Engineer: An arginine on a strand of our target, a copper chaperone from Bacteroidota, lies within reach of both chains of an antibody Fv.

The target sequence is: MNTENILLFKSNIKTASDKFAVERILDIHPHIEQWTVDQQDEDCILRVISPRLTHNHVIDMVRGCGYHCEELKD

The starting heavy chain (HC) and light chain (LC) are: VH: QVQLQQSGPRLVRPSQTLSLTCAISGDSVSNSSAWWSWIRQSPSRGLEWLGRTYYVSKPRNDYAVSVKSRITVNPDTSRNQFTLQLNSVTPEDTALYYCAREVLSGTSFALDYWGQGTLVTVSS VL: QSALTQPASVSGSPGQSITISCTGTSSDVGKLKGVSWYQQHPDKAPKVLLYDVSQRPSGVSSRFSGSKSGNTASLTISGLQAEDQADYHCSSLDKDFNIVFGGGTKLTVL

Modelled complex:
Amino acid sequence: MNTENILLFKSNIKTASDKFAVERILDIHPHIEQWTVDQQDEDCILRVISPRLTHNHVIDMVRGCGYHCEELKD
Amino acid sequence: QVQLQQSGPRLVRPSQTLSLTCAISGDSVSNSSAWWSWIRQSPSRGLEWLGRTYYVSKPRNDYAVSVKSRITVNPDTSRNQFTLQLNSVTPEDTALYYCAREVLSGTSFALDYWGQGTLVTVSS
Amino acid sequence: QSALTQPASVSGSPGQSITISCTGTSSDVGKLKGVSWYQQHPDKAPKVLLYDVSQRPSGVSSRFSGSKSGNTASLTISGLQAEDQADYHCSSLDKDFNIVFGGGTKLTVL
């Protein structure tokens, strides 16, 4: 088993209203299998499962919604 | 070749804290490609996921809503293990407790290695 | 009440095929995007049989197969053998990446 298709990001998607704003883009994307944001984490961790998208694809989408998004590197 | 070895007491009194340890060999608790979970099993509720810890830059947690107010899962990188603490136990917490490695793949996940199980009885 | 519904028991004779269903019963898991299946013999820890609906880990017999249609995933065991008598659990992630399990299915081999 491998985890190559999970993408993790630090974000400022902090409120329910913020989550709703990005939901409109992420929920309809054909290559996003599942996503969530952990708004209880201080880094507002965005989790995206996608076999086809890269970190930069997701970053561009989230920044296009007006929110900060960066790759969560180990 | 990953192995998970559980330890901890098998009898806990009501209102006390249940504490279990899962020692990892063949992998690291700080491996960012794996997540580390606790699951319990009882006749009345079957398998029930309790929570996890995972490492990305620092330890992070997710907990099941049903136990979120009472549970803590902590990694210990120096001993390569992770622990479960469940506060304020009642007889309803009597169960067979398992630790497991969680890996995500594609649109799914798997619990691909499990500990041997620890039967914990909560009774006076 | 589990968010994933499985039959409580199924039975079959050696050599037959049987199927165990797993149905999402809430909006949190109704998409059933990915499903894993676990076999559990008495007094043993569960062992993963399938992940991502139909993928077999190394060492799992090709007699075990999986499929999904809509909100229902299925585990099929072909060429049923006595050692297949066990409990079978399905599992999925909910919308918050929390793990949920079905109630389990006891398979009896007659």
């Amino acid at each position: 088993m491998n985890t190559e298709n999970i993408l993790l990001f630090k974000s400022n998607i902090k409120t329910a209203s913020d989550k709703f704003a990005v939901e409109r883009i992420l929920d309809i994307h054909p290559h996003i299998e599942q996503w969530t944001v952990d708004q209880q984490d201080e880094d507002c961790i965005l989790r995206v499962i996608s076999p086809r998208l890269t970190h930069n694809h997701v970053i561009d989408m989230v920044r296009g919604c007006g929110y900060h998004c960066e790759e969560l590197k180990d | 070749q990953v192995q998970l070895q559980q330890s901890g007491p098998r009898l806990v009194r009501p209102s006390q804290t249940l504490s279990l340890t899962c020692a990892i060999s063949g992998d690291s608790v700080s491996n960012s490609s794996a997540w580390w979970s606790w699951i319990r099993q009882s006749p009345s509720r079957g398998l029930e996921w309790l929570g996890r810890t995972y490492y990305v830059s620092k330890p992070r947690n997710d907990y099941a809503v049903s136990v979120k107010s009472r549970i803590t899962v902590n990694p210990d990188t120096s001993r390569n293990q992770f622990t479960l603490q469940l506060n304020s136990v009642t007889p309803e917490d009597t169960a067979l407790y398992y630790c497991a490695r969680e890996v995500l793949s594609g649109t799914s996940f798997a619990l691909d290695y499990w500990g041997q199980g620890t039967l914990v009885t909560v009774s006076s | 009440q589990s968010a994933l519904t499985q039959p409580a028991s199924v039975s079959g004779s050696p050599g037959q095929s049987i199927t165990i269903s797993c149905t999402g019963t809430s909006s949190d898991v109704g998409k059933l995007k990915g499903v894993s299946w676990y076999q559990q013999h008495p007094d043993k820890a569960p062992k993963v049989l399938l992940y991502d609906v139909s993928q077999r880990p190394s060492g799992v017999s090709s007699r075990f197969s999986g499929s999904k249609s809509g909100n229902t995933a299925s585990l099929t065991i072909s060429g049923l053998q006595a050692e297949d008598q066990a409990d079978y659990h399905c599992s999925s992630l909910d919308k918050d990446f929390n793990i949920v399990f079905g109630g389990g299915t006891k398979l009896t081999v007659l």

Analyst: That residue is Arg47, numbering sequentially along each chain. Antibody residues carry HC or LC, and all others belong to the target. Every structure and binding effect we discuss is computed, with nothing measured.

Engineer: What comes of HC Val56 to Ile with HC Thr107 to Lys?

Analyst: Predicted affinity is lower than for the starting design. HC Val56 rests against Leu72, and HC Thr107 against Glu33. Lysine might seem a good partner for glutamate, but both edits add bulk, which may not fit. The candidate has no reliable pose, so its contacts are unknown.

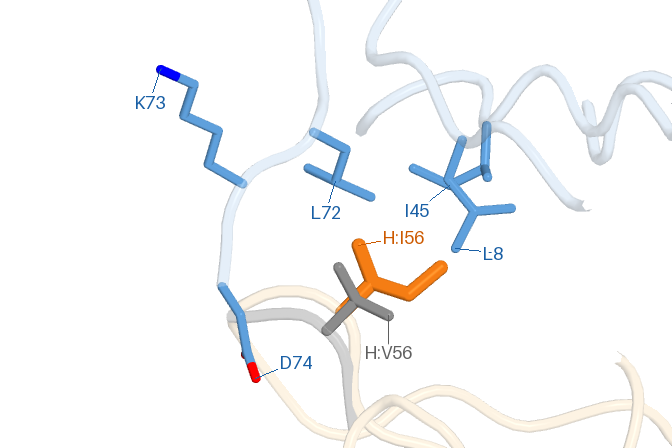
HC Val56 to Ile is overlaid on the earlier pose near Leu8 and Leu72, with the old side chain gray, the new one orange and target residues blue. In every panel, a dashed line is a polar contact in that particular model; the text goes by what most predictions agree on, which may be fewer bonds.

Engineer: And HC Tyr54 to Lys with HC Asp112 to Leu?

Analyst: That pair is expected to hurt. HC Tyr54 hydrogen-bonds to Arg47, and HC Asp112 touches Met1. The new arrangement is uncertain, though a lysine beside Arg47 could bring charge repulsion.

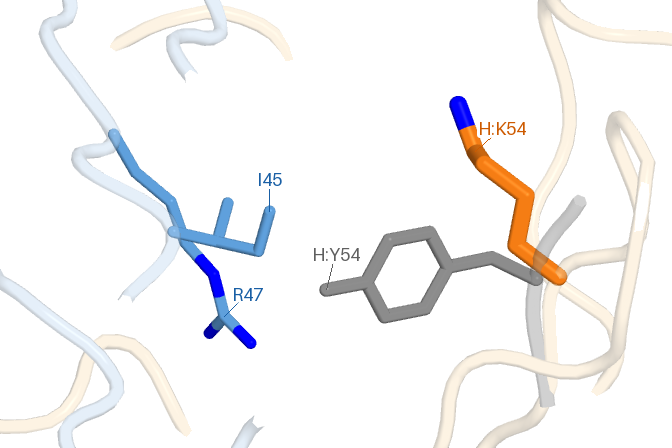
HC Tyr54 to Lys is overlaid on the earlier pose beside Ile45 and Arg47.

Engineer: How about LC Tyr51 to Trp and LC Phe97 to Asn?

Analyst: Predicted binding is reduced. LC Tyr51 meets Met1, while LC Phe97 lies across Gln34, Trp35, Thr36, Arg47 and Ile49. A small polar asparagine would probably cover those strands poorly, but no dependable structure emerges, and the tryptophan may share the blame.

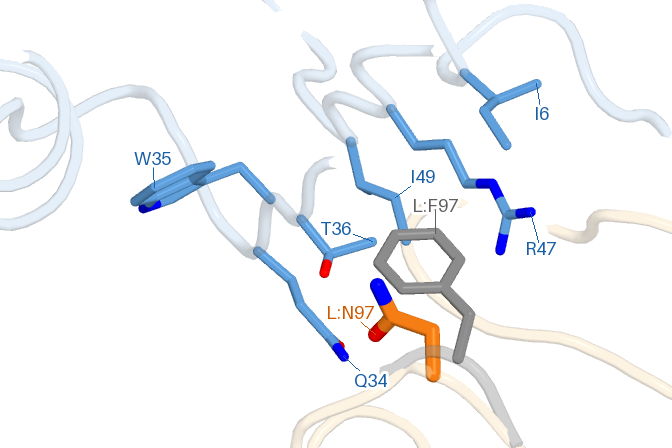
LC Phe97 to Asn appears on the earlier pose with Trp35, Arg47 and Ile49.

Engineer: What about HC Arg52 to Tyr with LC Asp96 to Glu?

Analyst: Predicted affinity falls. HC Arg52 sits near the like-charged Arg47, and LC Asp96 grazes Lys19, Thr36 and Arg47. Removing a repulsion sounds helpful, so the old contacts don't explain this, and the new ones are unresolved.

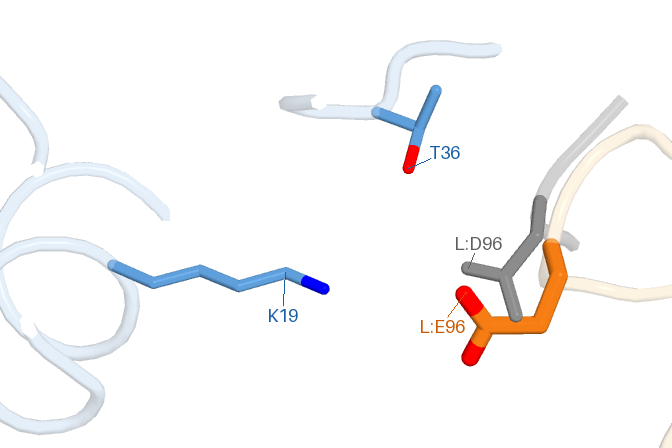
LC Asp96 to Glu is set on the earlier pose near Lys19 and Thr36.

Engineer: Take HC Ser57 to Lys with HC Gly106 to Pro.

Analyst: That gives a predicted loss. HC Ser57 has a backbone hydrogen bond with Asp74, and HC Gly106 brushes Asn5 and Ile49. Proline restricts a backbone that glycine leaves flexible and may distort CDR-H3, although there is no trustworthy pose to check.

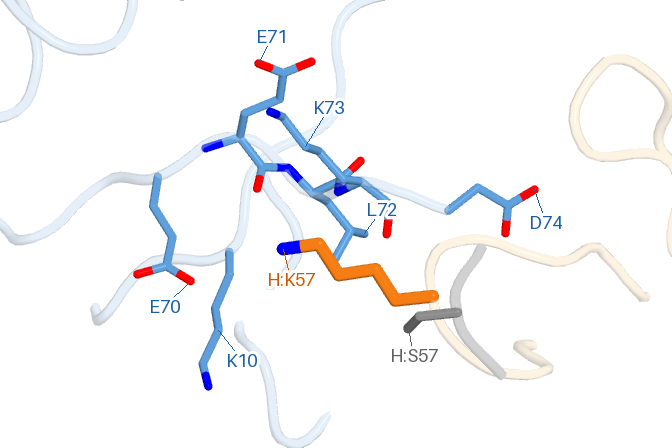
HC Ser57 to Lys is overlaid on the earlier pose near Lys73 and Asp74.

Engineer: And HC Arg60 to Lys with HC Gly106 to Ile?

Analyst: Predicted affinity is lower. HC Arg60 forms salt bridges with Asp41 and Asp43 and leans on Ile45. Lysine keeps the charge but may not span both acids, while isoleucine could crowd Asn5 and Ile49. Neither new side chain can be placed with confidence.

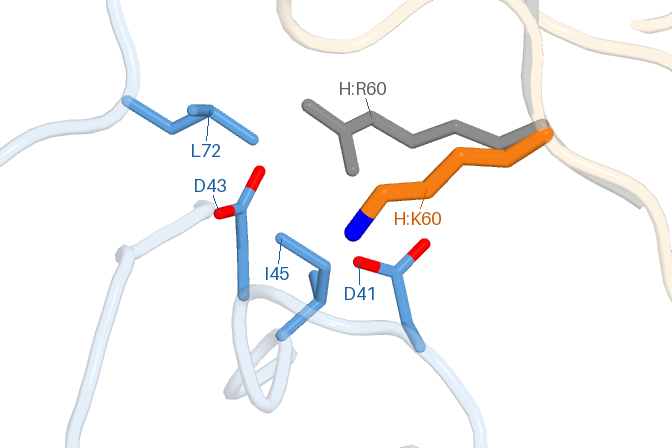
HC Arg60 to Lys appears on the earlier pose with Asp41, Asp43 and Ile45.

Engineer: What does HC Ala110 to Trp do alone?

Analyst: It is expected to hurt. HC Ala110 nestles against Met1. The candidate's binding geometry is unclear, but a reasonable inference is that the space suits a methyl group better than a bulky indole.

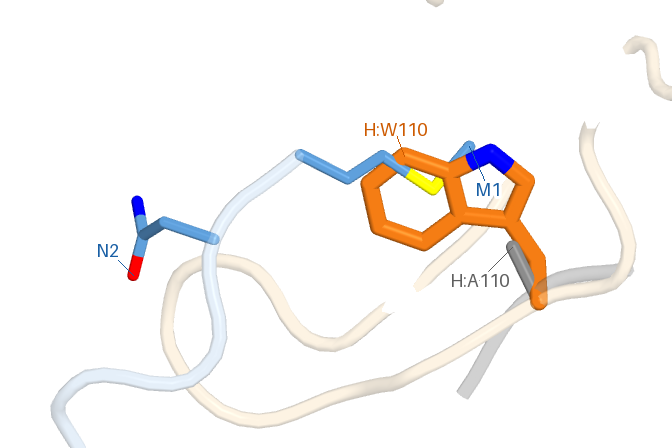
HC Ala110 to Trp is set on the earlier pose beside Met1 and Asn2.

Engineer: How does HC Arg52 to Lys fare with LC Asp96 to Gly?

Analyst: Predicted binding is reduced, so the starting design remains the running best. Lysine would keep a positive charge near Arg47, while glycine removes an acid near Lys19 and Arg47 and may loosen CDR-L3. Without a settled pose, that is conjecture.

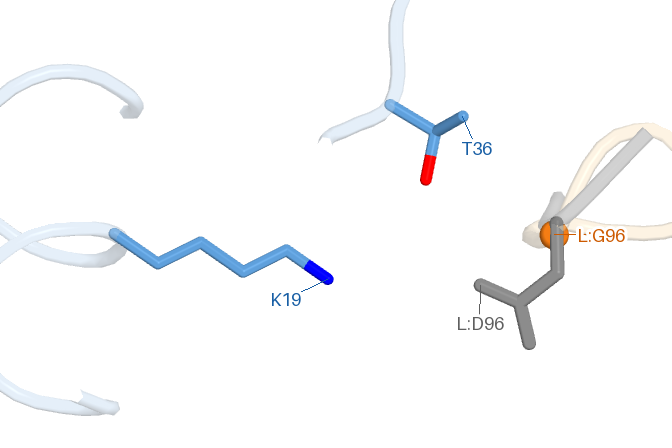
LC Asp96 to Gly appears on the earlier pose near Lys19 and Thr36.

Engineer: What about HC Leu111 to Phe with LC Asp96 to Asn?

Analyst: Predicted affinity rises sharply, and both edits enter the running best. Neither side chain at HC position 111 keeps hold of the target. LC Asn96 still grazes Lys19 and Thr36, but no longer Arg47. Elsewhere, HC Thr107 gains contact with Pro51, and LC Lys33 with Gln34, which suggests that the loops settle differently.

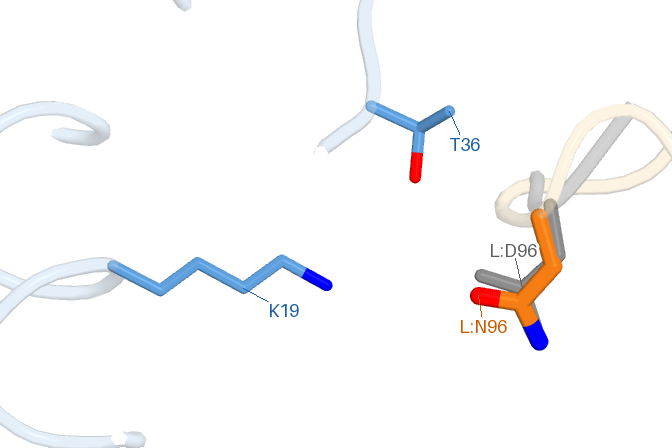
LC Asp96 to Asn is shown with Lys19 and Thr36.

Engineer: From there, what of LC Asn96 to Asp with LC Asn98 to Gly?

Analyst: Predicted binding is essentially unchanged, and neither edit is kept. The aspartate regains a light touch on Arg47, and LC position 98 has no lasting target contact either way. This hints that HC Phe111 matters more to the previous gain, though the glycine edit clouds the comparison.

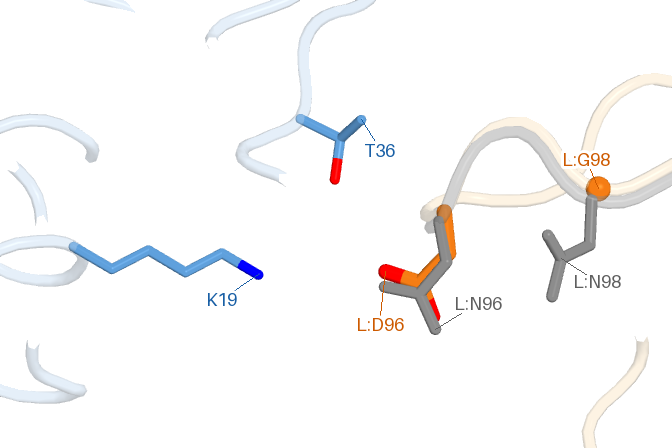
LC Asn96 to Asp and LC Asn98 to Gly are shown with Lys19 and Thr36.

Engineer: And HC Arg60 to Ser with HC Leu104 to Val?

Analyst: The predicted loss is large. Serine cannot replace the salt bridges from HC Arg60 to Asp41 and Asp43, and valine may fall short of Asn5, Ile6 and Ile49, where HC Leu104 rests. Either could matter, and the candidate has no convincing fit.

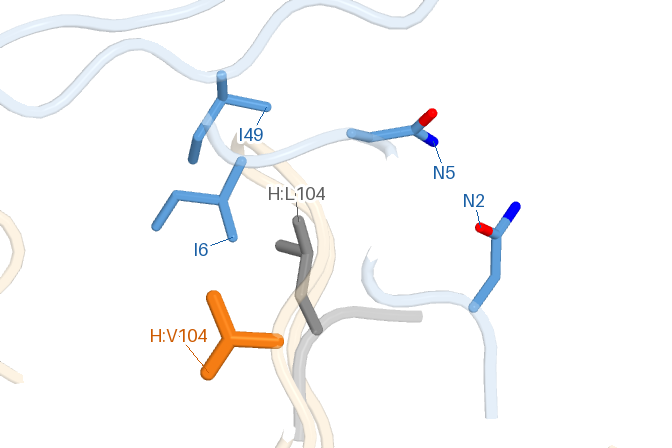
HC Leu104 to Val is overlaid on the earlier pose near Asn5, Ile6 and Ile49.

Engineer: What follows from HC Tyr54 to Arg with HC Arg101 to His?

Analyst: Predicted affinity is far lower. In the running best, HC Tyr54 skims Leu8, Ile45 and Arg47, while HC Arg101 has no stable target contact. The new pose is doubtful, but a positive charge near Arg47 is again suspect, and histidine might alter support for CDR-H3.

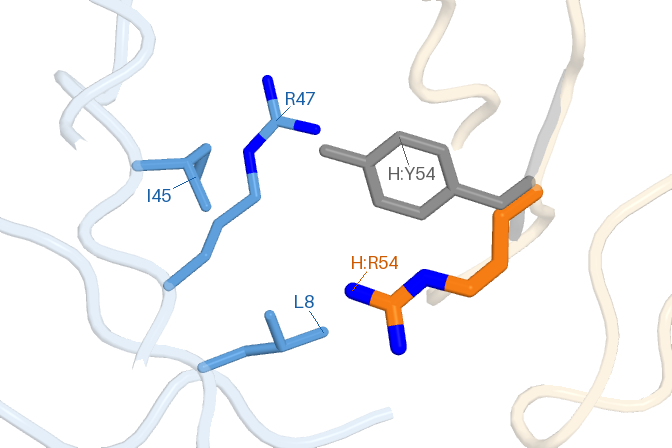
HC Tyr54 to Arg appears on the earlier pose with Leu8, Ile45 and Arg47.

Engineer: How about HC Ser105 to Leu with LC Phe97 to Met?

Analyst: Predicted binding is improved, making this the running best. HC Ser105 only brushes Asn2, and the leucine finds no consistent partner. Flexible, hydrophobic LC Met97 covers the same residues as phenylalanine, and LC Lys33 gains a hydrogen bond to the backbone of Glu33. This candidate alone cannot apportion the credit.

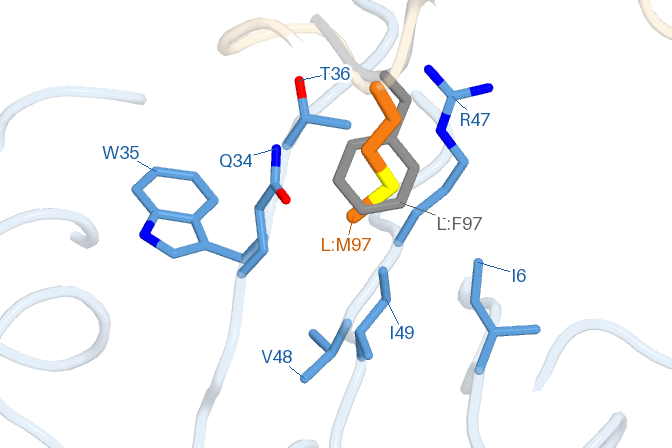
LC Phe97 to Met is shown against Gln34, Trp35, Thr36, Arg47 and Ile49.

Engineer: And HC Ser32 to Tyr with HC Leu104 to His?

Analyst: Predicted affinity falls steeply. HC Tyr32 makes fuller contact with Asp74 than serine does. But HC His104 leaves the leucine's place on Asn5 and Ile6 for Thr3 and a backbone hydrogen bond with Glu4. HC Val56 also loses Leu8, HC Thr107 loses Pro51, and LC Leu93 loses Gln34. The new contacts apparently cannot repay that lost packing.

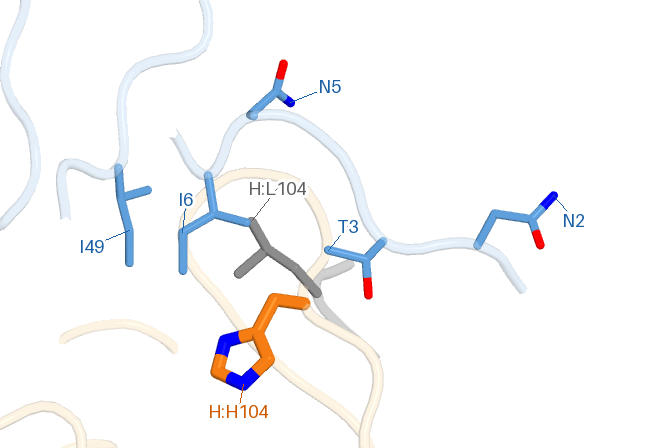
HC Leu104 to His is shown with Thr3, Asn5 and Ile6.

Engineer: What does LC Met97 to Phe do by itself?

Analyst: Predicted affinity is higher, and the edit is carried forward. The ring covers the same strand residues, perhaps more snugly. HC Tyr54 gains packing against Arg47, while LC Asn96 loses a backbone hydrogen bond to it. Since methionine is the weaker choice, the earlier paired gain points to HC Leu105, though its direct contacts don't explain why.

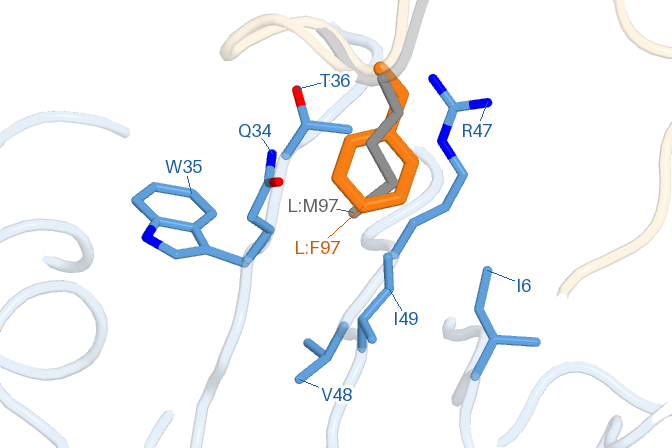
LC Met97 to Phe is shown against Gln34, Trp35, Thr36, Arg47 and Ile49.

Engineer: Take HC Arg60 to Tyr with LC Phe97 to Ile.

Analyst: These are expected to hurt badly. Tyrosine lacks the charge that pairs with Asp41 and Asp43, and branched isoleucine may cover the patch around Trp35 less well than a flat ring. The prediction leaves their placement open.

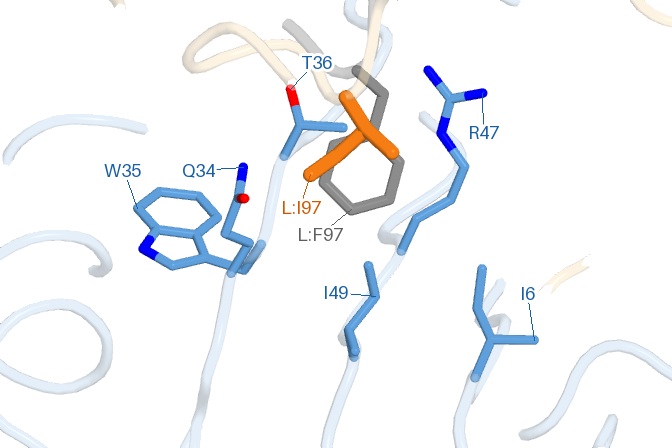
LC Phe97 to Ile is set on the earlier pose near Trp35, Arg47 and Ile49.

Engineer: What about HC Arg60 to His with HC Thr107 to Trp?

Analyst: Predicted binding is greatly reduced. Histidine is shorter than arginine and mostly neutral, so probably serves Asp41 and Asp43 poorly. HC Thr107 fits against Glu33, Ile49 and Pro51, where tryptophan may be too large. No credible pose is available to confirm either idea.

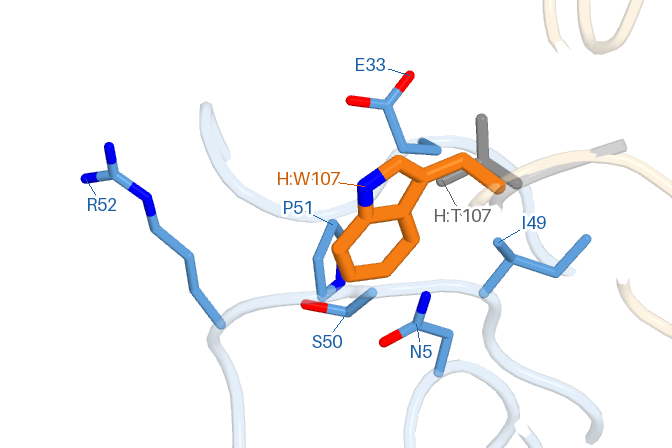
HC Thr107 to Trp appears on the earlier pose with Glu33, Ile49 and Pro51.

Engineer: And HC Tyr54 to Gln with LC Phe97 to Trp?

Analyst: That is a large predicted loss. HC Tyr54 both lies against Arg47 and hydrogen-bonds to it, and glutamine offers no ring for that role. Tryptophan stays aromatic but may overfill the space LC Phe97 occupies between Gln34 and Ile49. Where either ends up is uncertain.

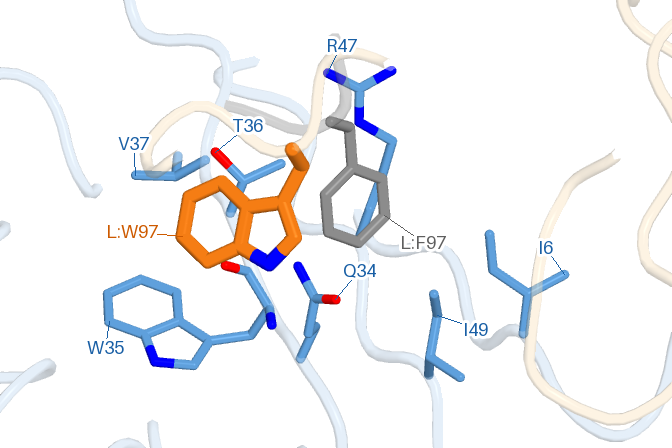
LC Phe97 to Trp is overlaid on the earlier pose near Gln34, Trp35, Arg47 and Ile49.

Engineer: Which design comes out best overall?

Analyst: It carries HC Ser105 to Leu, HC Leu111 to Phe and LC Asp96 to Asn, with LC Phe97 restored. Its predicted affinity is far higher than at the start, and its interface is modelled with confidence.

Its sequence is: VH: QVQLQQSGPRLVRPSQTLSLTCAISGDSVSNSSAWWSWIRQSPSRGLEWLGRTYYVSKPRNDYAVSVKSRITVNPDTSRNQFTLQLNSVTPEDTALYYCAREVLLGTSFAFDYWGQGTLVTVSS VL: QSALTQPASVSGSPGQSITISCTGTSSDVGKLKGVSWYQQHPDKAPKVLLYDVSQRPSGVSSRFSGSKSGNTASLTISGLQAEDQADYHCSSLDKNFNIVFGGGTKLTVL

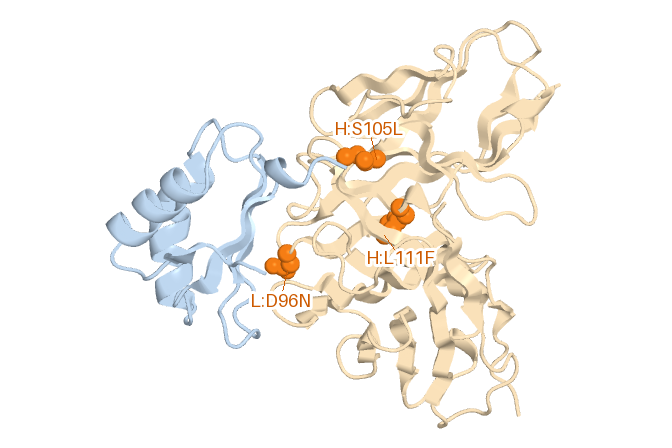
The whole final complex shows the target pale blue, the binder pale orange and the side chains that differ from the start as orange spheres.

Engineer: So what does this target want from a binder?

Analyst: The predictions favor aromatic rings around Arg47: LC Phe97 across the strands, and HC Tyr54 with its hydrogen bond. They favor positive charge at the acidic loop, where HC Arg60 pairs with Asp41 and Asp43, and HC Lys58 with Glu42. Moderately sized side chains supply further packing, with HC Leu104 on Asn5 and Ile6, HC Val56 on Leu8 and Leu72, and HC Thr107 on Glu33, Ile49 and Pro51.

The predicted gains come with hydrophobic residues at HC positions 105 and 111, which may shape CDR-H3 without steadily touching the target. The predictions argue against tryptophan at HC position 110. Less firmly, because those edits come in pairs, they also argue against positive charge at HC position 54, bulk at HC positions 106 and 107, and replacing HC Arg60 or HC Leu104.